The target is the transcription elongation factor GreA/GreB C-terminal domain-containing protein from Candidatus Falkowbacteria.

Target sequence: MNLIEEKEKLIEQLSAILDSKEKEAKKNSKIAQNMANEAEGAMISRYDTFKEEGQYLAGGLKKRHEEIKSQIMVFNKIKNTSLKVNEKVELFSIVNVEFNDGTIEQYFICLVLSGEKVNGKTIISLNTPLGKLLLGKKEGDEFVLKIQNKVREGEIVEIK

Starting binder sequence: NDPETPESPGYYGDVIDYLKKLKMSLIDLAPKTESDKELEAILKRIKRVRELLEEAEERKRRA

Folding the sequences together gives this model.
């Protein structure tokens, strides 16, 4: 499988993950709404705050579902971007990194699903601290990732 | 007359207070849960805690 085909497969897999997440978020939003509806008529629970609690859960889980739908909209705008072998860190780059502790990590650069692991690659969204730090860098470039009181040094060993 | 016996009215009051606190913790946690599978489990636990509260209130009323 050549590199372009590998990227096409990754994009297809990310689309499938987003669709699955939307389905589950929709289901959970519906469960919470049913809890709110059931509490509205319950005689036994009218001295409790079940109705208000159910409405709170339904609102929160509806917001979560809308956030997943927003990621799908973003992904649909970018998923047909012409694929290439990249020479710098940018959208849809595959980036191999070696950290000073000897750890080797492989990233796929995207705008959604940051932190998701697919085919041995970690999805890094460009809107995250790591994504912003890596954006525009080239092979051989070094970087310093500072999280709280910890410092992690790495080098970009391959971009494709 | 052991004040910690399961059948005393004070015992049910303590159980109800504990279950209400647990329910509120789960309700606060649910929207913050990233895993959809874990979220579904939390929602099921909230339903179960509601059932336990209804039973505890009924037993308190009988005591």
């Amino acid at each position: 499988m050549n590199l372009i085909e590998e990227k096409e497969k990754l994009i297809e897999q990310l689309s499938a993950i987003l669709d699955s997440k939307e389905k589950e978020a929709k289901k959970n939003s519906k469960i919470a709404q049913n809890m709110a509806n059931e509490a509205e008529g319950a005689m036994i629970s009218r001295y409790d705050t079940f109705k208000e609690e159910g409405q709170y859960l339904a609102g929160g889980l509806k917001k979560r579902h809308e956030e997943i739908k927003s990621q799908i909209m973003v992904f649909n705008k970018i998923k047909n971007t012409s694929l290439k072998v990249n020479e710098k860190v940018e959208l849809f780059s595959i980036v191999n990194v070696e950290f000073n502790d000897g750890t080797i990590e492989q990233y796929f650069i995207c705008l959604v699903l940051s932190g998701e692991k697919v085919n041995g690659k970690t999805i890094i969204s460009l809107n995250t601290p790591l994504g912003k730090l890596l954006l525009g860098k080239k092979e051989g470039d070094e970087f310093v990732l500072k999280i709280q009181n910890k410092v992690r040094e790495g080098e970009i060993v391959e971009i494709k | 007359n052991d004040p910690e016996t399961p059948e005393s009215p004070g015992y049910y009051g303590d159980v109800i207070d504990y279950l209400k606190k647990l329910k509120m913790s789960l309700i606060d946690l649910a929207p913050k849960t990233e895993s959809d599978k874990e979220l579904e489990a939390i929602l099921k636990r909230i339903k179960r805690v509601r059932e336990l509260l209804e039973e505890a209130e009924e037993r308190k009323r009988r005591a």

All structures and binding outcomes described here were computed, not measured.

The first round changed the binder's Lys20 to Met, which was predicted to stabilize the complex. The starting design had no reliable docked position, whereas the variant settled with Met20, in its first helix, against the target's Tyr47. An uncharged side chain probably suited that aromatic ring better than lysine did. This became the best design so far.

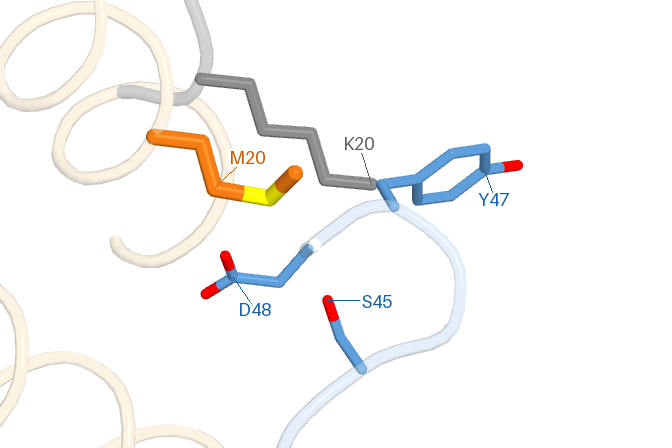
Lys20 to Met near the target's Ser45, Tyr47 and Asp48, with the old side chain in gray, the new one in orange and target residues in blue. Only one of the repeated predictions is pictured each time, with dashes for its possible hydrogen bonds; some don't hold up in repeat predictions, and the text doesn't count them.

Round 2 tried Glu40 to Gln in the binder's second helix. The substitution was predicted to destabilize the complex and was dropped. Glu40 had formed a salt bridge with the target's Lys27 while lying near the like-charged Glu24. The neutral variant could not be placed with confidence, suggesting that the attraction had outweighed the repulsion.

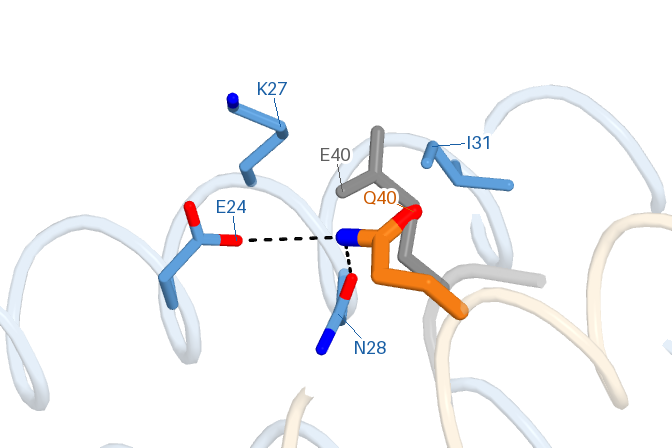
Glu40 to Gln beside the target's Glu24, Lys27, Asn28 and Ile31.

In round 3, Glu34 to Gln in the binder's loop left predicted stability about the same and was not kept. Glu34 had made a backbone hydrogen bond to the target's Arg64, which Gln34 only grazed. Neither that bond nor the charge seemed essential.

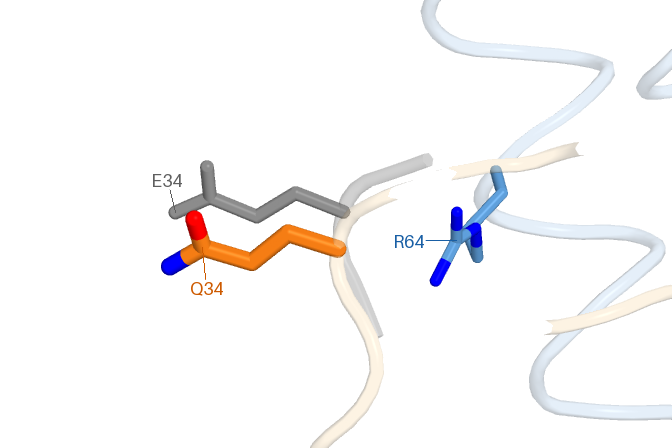
Glu34 to Gln with the target's Arg64.

Changing the binder's Glu40 to Asp in round 4 was predicted to destabilize the complex severely. No dependable binding mode remained, and Glu40 stayed. Aspartate kept the charge but was one carbon shorter, so, taken with the glutamine result, the salt bridge to the target's Lys27 appeared to need both charge and reach.

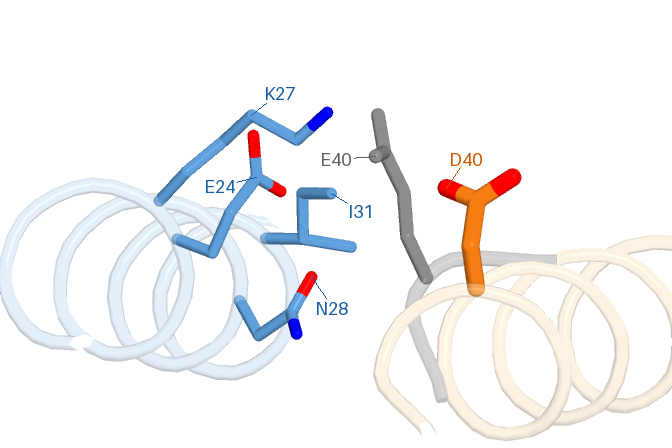
Glu40 to Asp among the target's Glu24, Lys27, Asn28 and Ile31.

Round 5 combined Ile27 to Phe in the binder's first helix with Glu57 to Asp in its second. Together they were predicted to stabilize the complex, and both were carried forward. Ile27 had rested on the target's Glu53 and Tyr56, while the larger Phe27 covered Phe50, Glu53, Gly54 and Leu57, plausibly using the room left by glycine's missing side chain. Glu57 had made no lasting contact, but Asp57 formed a salt bridge with the target's Arg46 and a hydrogen bond to Tyr47.

Elsewhere, the binder's Lys23 gained a hydrogen bond to the target's Thr49, and its Ala30 and Leu43 met the target's Leu57. Polar bonds to the target's Arg64 and Met35 were lost. The improvement could not be assigned to either substitution alone.

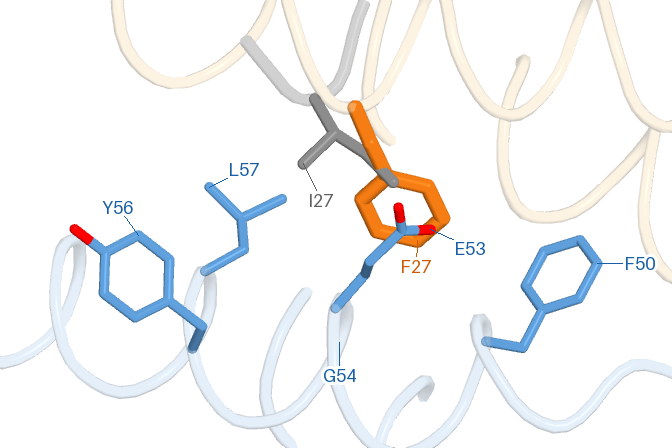
Ile27 to Phe with the target's Phe50, Glu53, Gly54, Tyr56 and Leu57.

Val49 to Arg, in the binder's second helix, came in round 6. It was predicted to destabilize the complex greatly and was discarded. Val49 had only brushed the target's Phe50, so lost contact hardly explained why the variant had no convincing placement. A long, charged side chain may have crowded the interface or disturbed the binder's own packing.

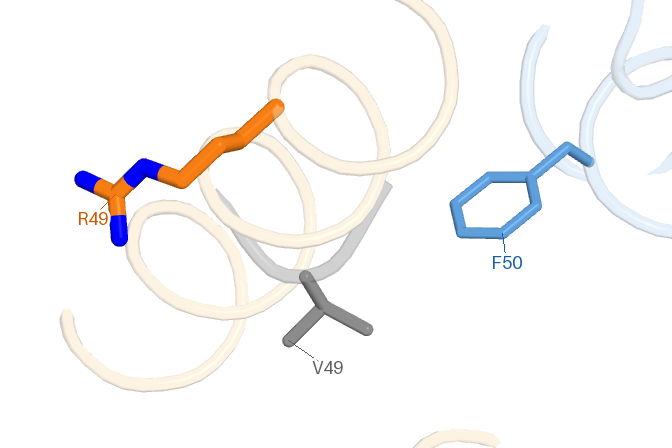
Val49 to Arg near the target's Phe50, with the variant overlaid on the earlier design's pose.

Round 7 changed the binder's Met20 to Val, with no appreciable effect on predicted stability, and methionine was retained. Valine scarcely reached the target's Tyr47, on which methionine had packed. The gain in the first round may therefore have owed more to removing lysine than to that packing.

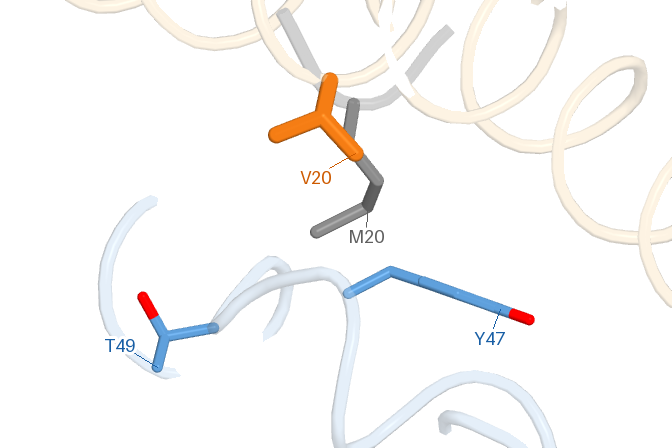
Met20 to Val beside the target's Tyr47 and Thr49.

In round 8, Lys47 to Arg in the binder's second helix was predicted neither to stabilize nor to destabilize the complex noticeably, and was not adopted. Both side chains lay against the target's Met35, and arginine added a salt bridge to Glu38. Exposed ion pairs often contribute little, because water already solvates both partners well.

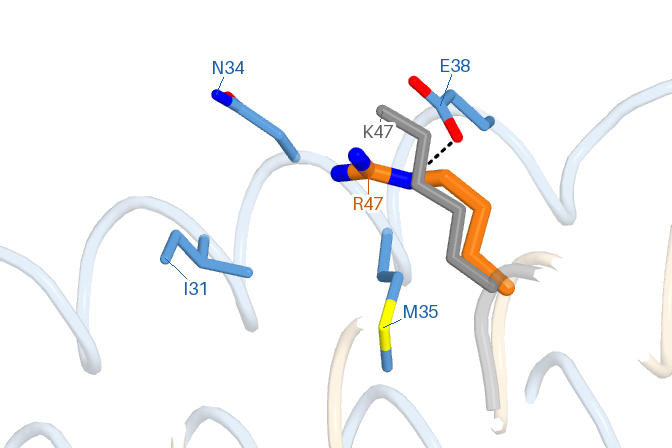
Lys47 to Arg with the target's Ile31, Asn34, Met35 and Glu38.

Round 9 paired Ala30 to Ile with Arg50 to Ile, one in each binder helix. A large destabilization of the complex was predicted, and neither was kept. Ala30 had packed on the target's Leu57 and Arg50 on its Phe50, but the variant's position was uncertain. Branched isoleucine might have been too bulky at the first site or too short at the second.

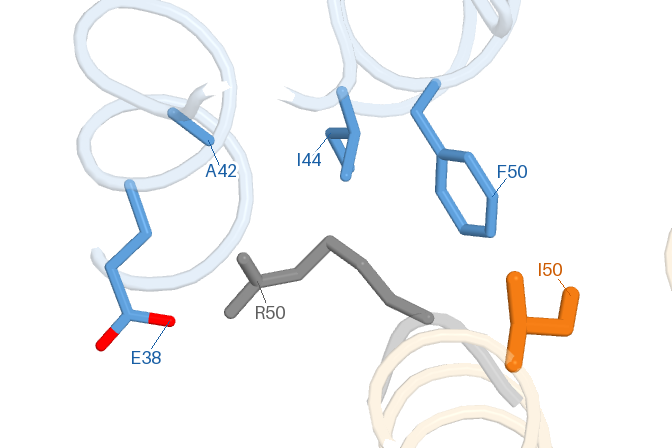
Arg50 to Ile near the target's Glu38, Ala42, Ile44 and Phe50, overlaid on the earlier design's pose.

The binder's Thr33 to Leu and Lys47 to Gly, tried together in round 10, were predicted to destabilize the complex sharply and were set aside. Thr33, in the loop, had made a backbone hydrogen bond to the target's Arg64, and Lys47 had leaned on Met35. The variant found no reliable docking. Glycine removed a packing side chain and may have loosened the helix, though leucine could equally have reshaped the loop.

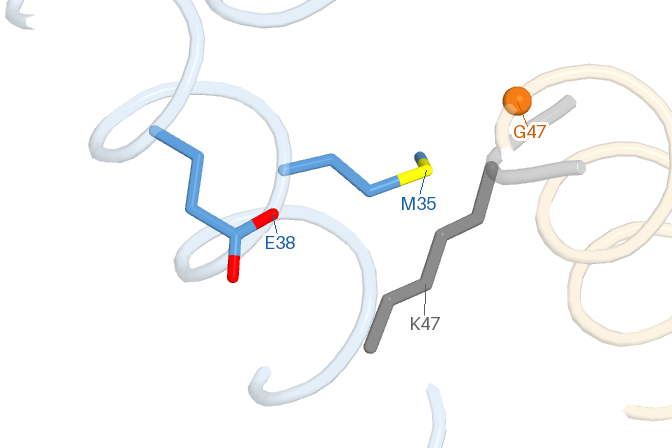
Lys47 to Gly near the target's Met35 and Glu38, overlaid on the earlier design's pose.

Round 11 made the binder substitutions Lys23 to Leu and Glu40 to Asp. The pair was predicted to destabilize the complex heavily and was rejected. Lys23 had hydrogen-bonded to the target's Thr49, packed on Phe50 and formed a salt bridge with Glu53, and leucine could supply neither polar interaction. Glu40 had contacted the target's Lys27 and Ile31. No trustworthy arrangement emerged, but Asp40 alone had done that in round 4, so the cost of Leu23 remained unknown.

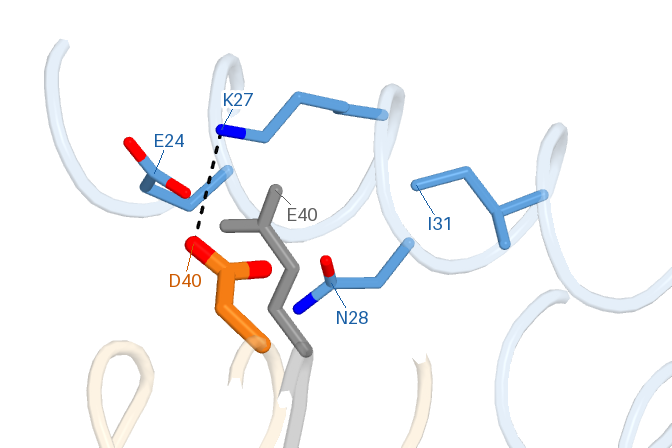
Glu40 to Asp with the target's Glu24, Lys27, Asn28 and Ile31.

In round 12, Leu39 to Ser and Arg50 to Leu, both in the binder's second helix, were predicted to destabilize the complex greatly. Neither was carried forward. Leu39 had packed against the target's Asn28 and Leu61, and Arg50 against Phe50, while the variant lacked a well-defined placement. Serine gave up nonpolar bulk and leucine gave up length and charge, and either could have been responsible.

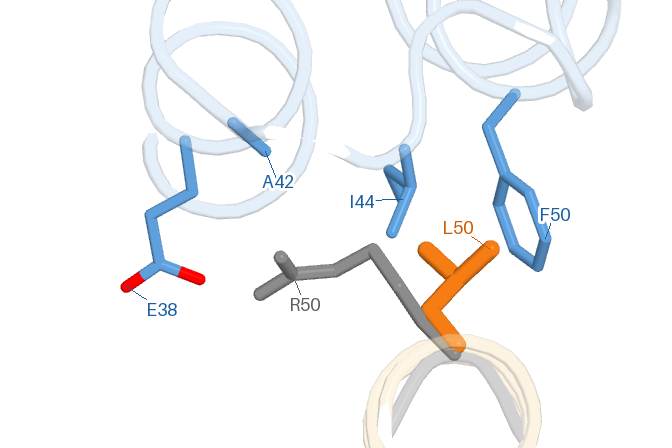
Arg50 to Leu by the target's Glu38, Ala42, Ile44 and Phe50, overlaid on the earlier design's pose.

Round 13 changed the binder's Arg50 to Asp on its own. This was predicted to destabilize the complex severely, so arginine stayed. The packing on the target's Phe50 gave way to an unresolved binding mode. With the isoleucine and leucine variants, this suggested that the site favored a long, positive side chain, able to lie along the ring near acidic target residues such as Glu38.

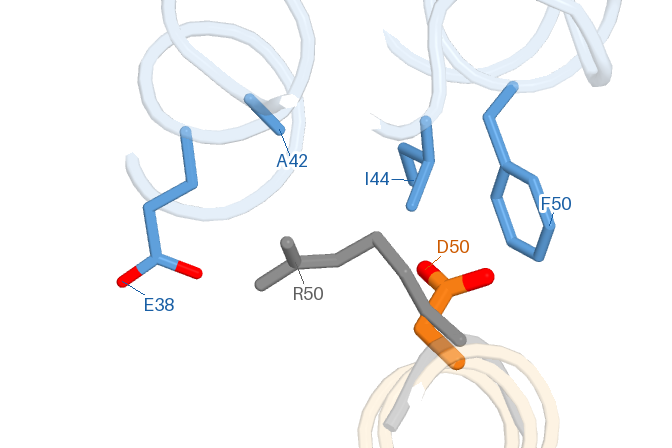
Arg50 to Asp near the target's Glu38, Ala42, Ile44 and Phe50, overlaid on the earlier design's pose.

With the binder's Asp57 to Asn in round 14, predicted stability was essentially unchanged, and aspartate was retained. Asparagine kept none of the packing or polar bonds with the target's Arg46 and Tyr47. Those contacts seemed dispensable, pointing indirectly to Phe27 as the more useful substitution of round 5.

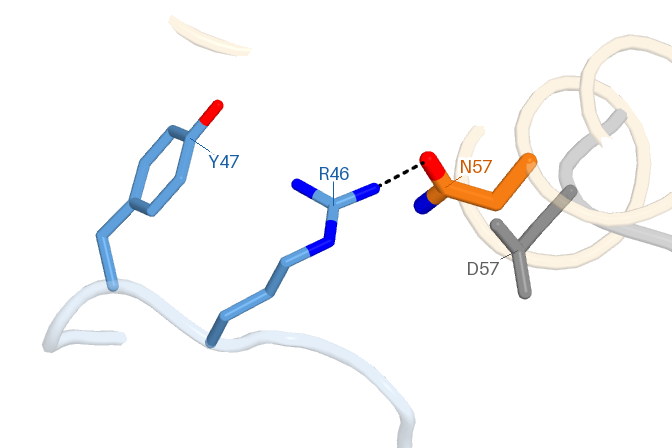
Asp57 to Asn with the target's Arg46 and Tyr47.

Round 15 tried Asp36 to Ser at the start of the binder's second helix. It was predicted to stabilize the complex and joined the best design so far. Asp36 had sat against the target's Glu24, with a backbone hydrogen bond to Asn28. Ser36 hydrogen-bonded to Glu24, made a backbone hydrogen bond with it too, and packed on Lys27. Replacing a negative charge with a hydroxyl probably turned repulsion into attraction.

The interface also shifted. The binder's Phe27 reached the target's Met35 and its Pro31 met Leu57. The binder's Glu40 lost both its salt bridge to the target's Lys27 and its closeness to Glu24, so that bridge was not needed in every arrangement.

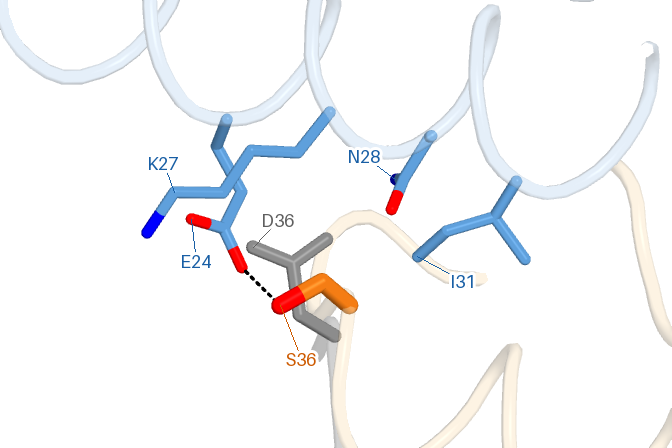
Asp36 to Ser with the target's Glu24, Lys27, Asn28 and Ile31, the old binder overlaid on the new pose.

Pro31 to Leu, at the end of the binder's first helix, and Leu43 to His, in its second, made up round 16. They were predicted to stabilize the complex and were both kept. Leu31 preserved the packing on the target's Leu57 and added a backbone hydrogen bond to Arg64, perhaps because the backbone was freed from proline's ring. Leu43 had touched the target's Ile31 and Met35, whereas His43 stayed on Met35 and hydrogen-bonded to Glu38, suiting a partly polar patch.

The binder's Arg50 also gained the target's Ala42, while its Phe27 left Met35 and its Leu39 left Leu61. The two substitutions' contributions were not separated.

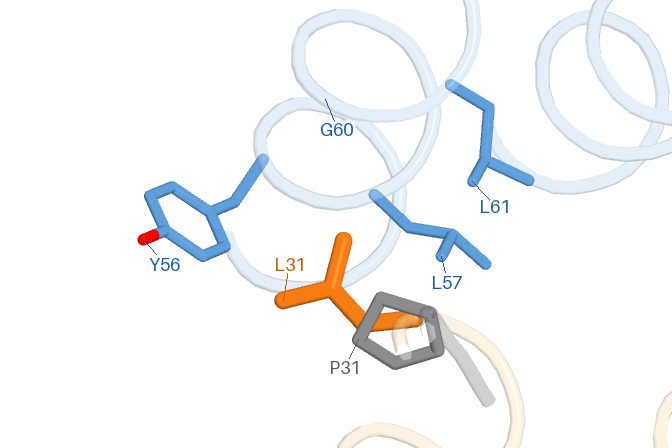
Pro31 to Leu beside the target's Tyr56, Leu57, Gly60 and Leu61.

Round 17 introduced Phe27 to Gln and Glu54 to Ala in the binder. These were predicted to destabilize the complex strongly and were dropped. Of the target residues Phe27 had covered, Gln27 kept only Glu53, losing Phe50, Gly54 and Leu57. Ala54 still packed on the target's Ile44, as Glu54 had. New packing elsewhere, on the target's Ile44, Ser45 and Tyr56, did not compensate. Losing the aromatic ring was the likelier cause, though it was not tested alone.

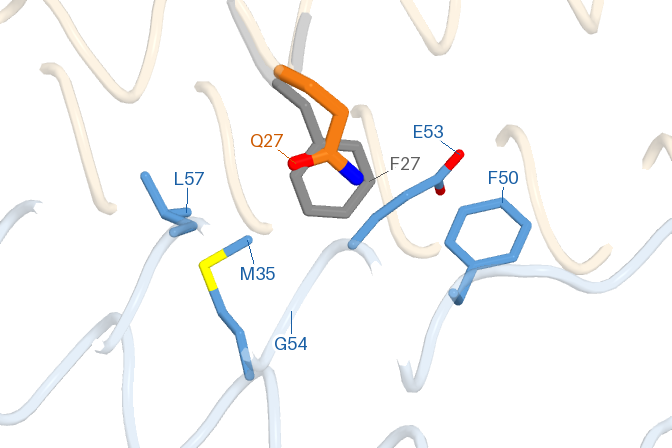
Phe27 to Gln with the target's Met35, Phe50, Glu53, Gly54 and Leu57.

In round 18, the binder's Glu54 to Arg made no real difference to predicted stability and was not kept. Both residues packed on the target's Ile44, presumably through their carbon chains, so charge seemed unimportant there.

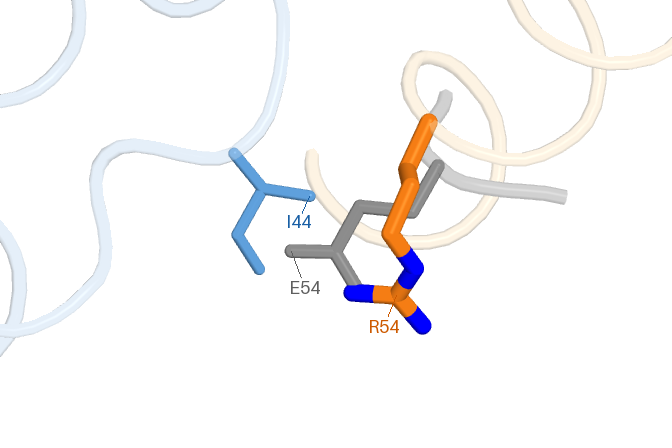
Glu54 to Arg with the target's Ile44.

The best design overall was that of round 16, carrying Met20, Phe27, Leu31, Ser36, His43 and Asp57. Its interface was modelled with confidence, and its complex was predicted to be far more stable than the starting design's.

Final binder sequence: NDPETPESPGYYGDVIDYLMKLKMSLFDLALKTESSKELEAIHKRIKRVRELLEEADERKRRA

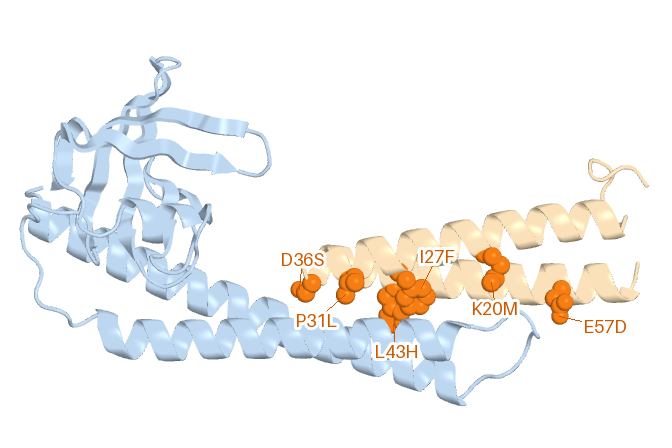
The whole final complex, with the target in pale blue, the binder in pale orange and side chains that differ from the start as orange spheres.

For this target, the predictions favor covering the Phe50 to Leu57 surface with an aromatic ring at binder position 27, flanked by nonpolar Ala30 and Leu31. The binder's Ile46, Arg50 and Leu53 also packed on the target's Phe50. Long, positive side chains appear to suit binder positions 23 and 50, which formed salt bridges with the target's Glu53 and Asp48, respectively.

Along the target's Glu24 to Glu38 helix, the predictions favor a small, neutral hydrogen-bond donor at binder position 36 and glutamate over glutamine or aspartate at 40. Leu39 and His43 also suited this face, though neither was tested alone. Binder positions 34, 54 and 57 tolerated changes of charge, and extra salt bridges brought no reliable gain. The predictions argue against lysine at binder position 20, aspartate at 36 or 50 and arginine at 49, and, less certainly, against a polar residue at 27, aliphatic replacements at 50 or glycine at 47.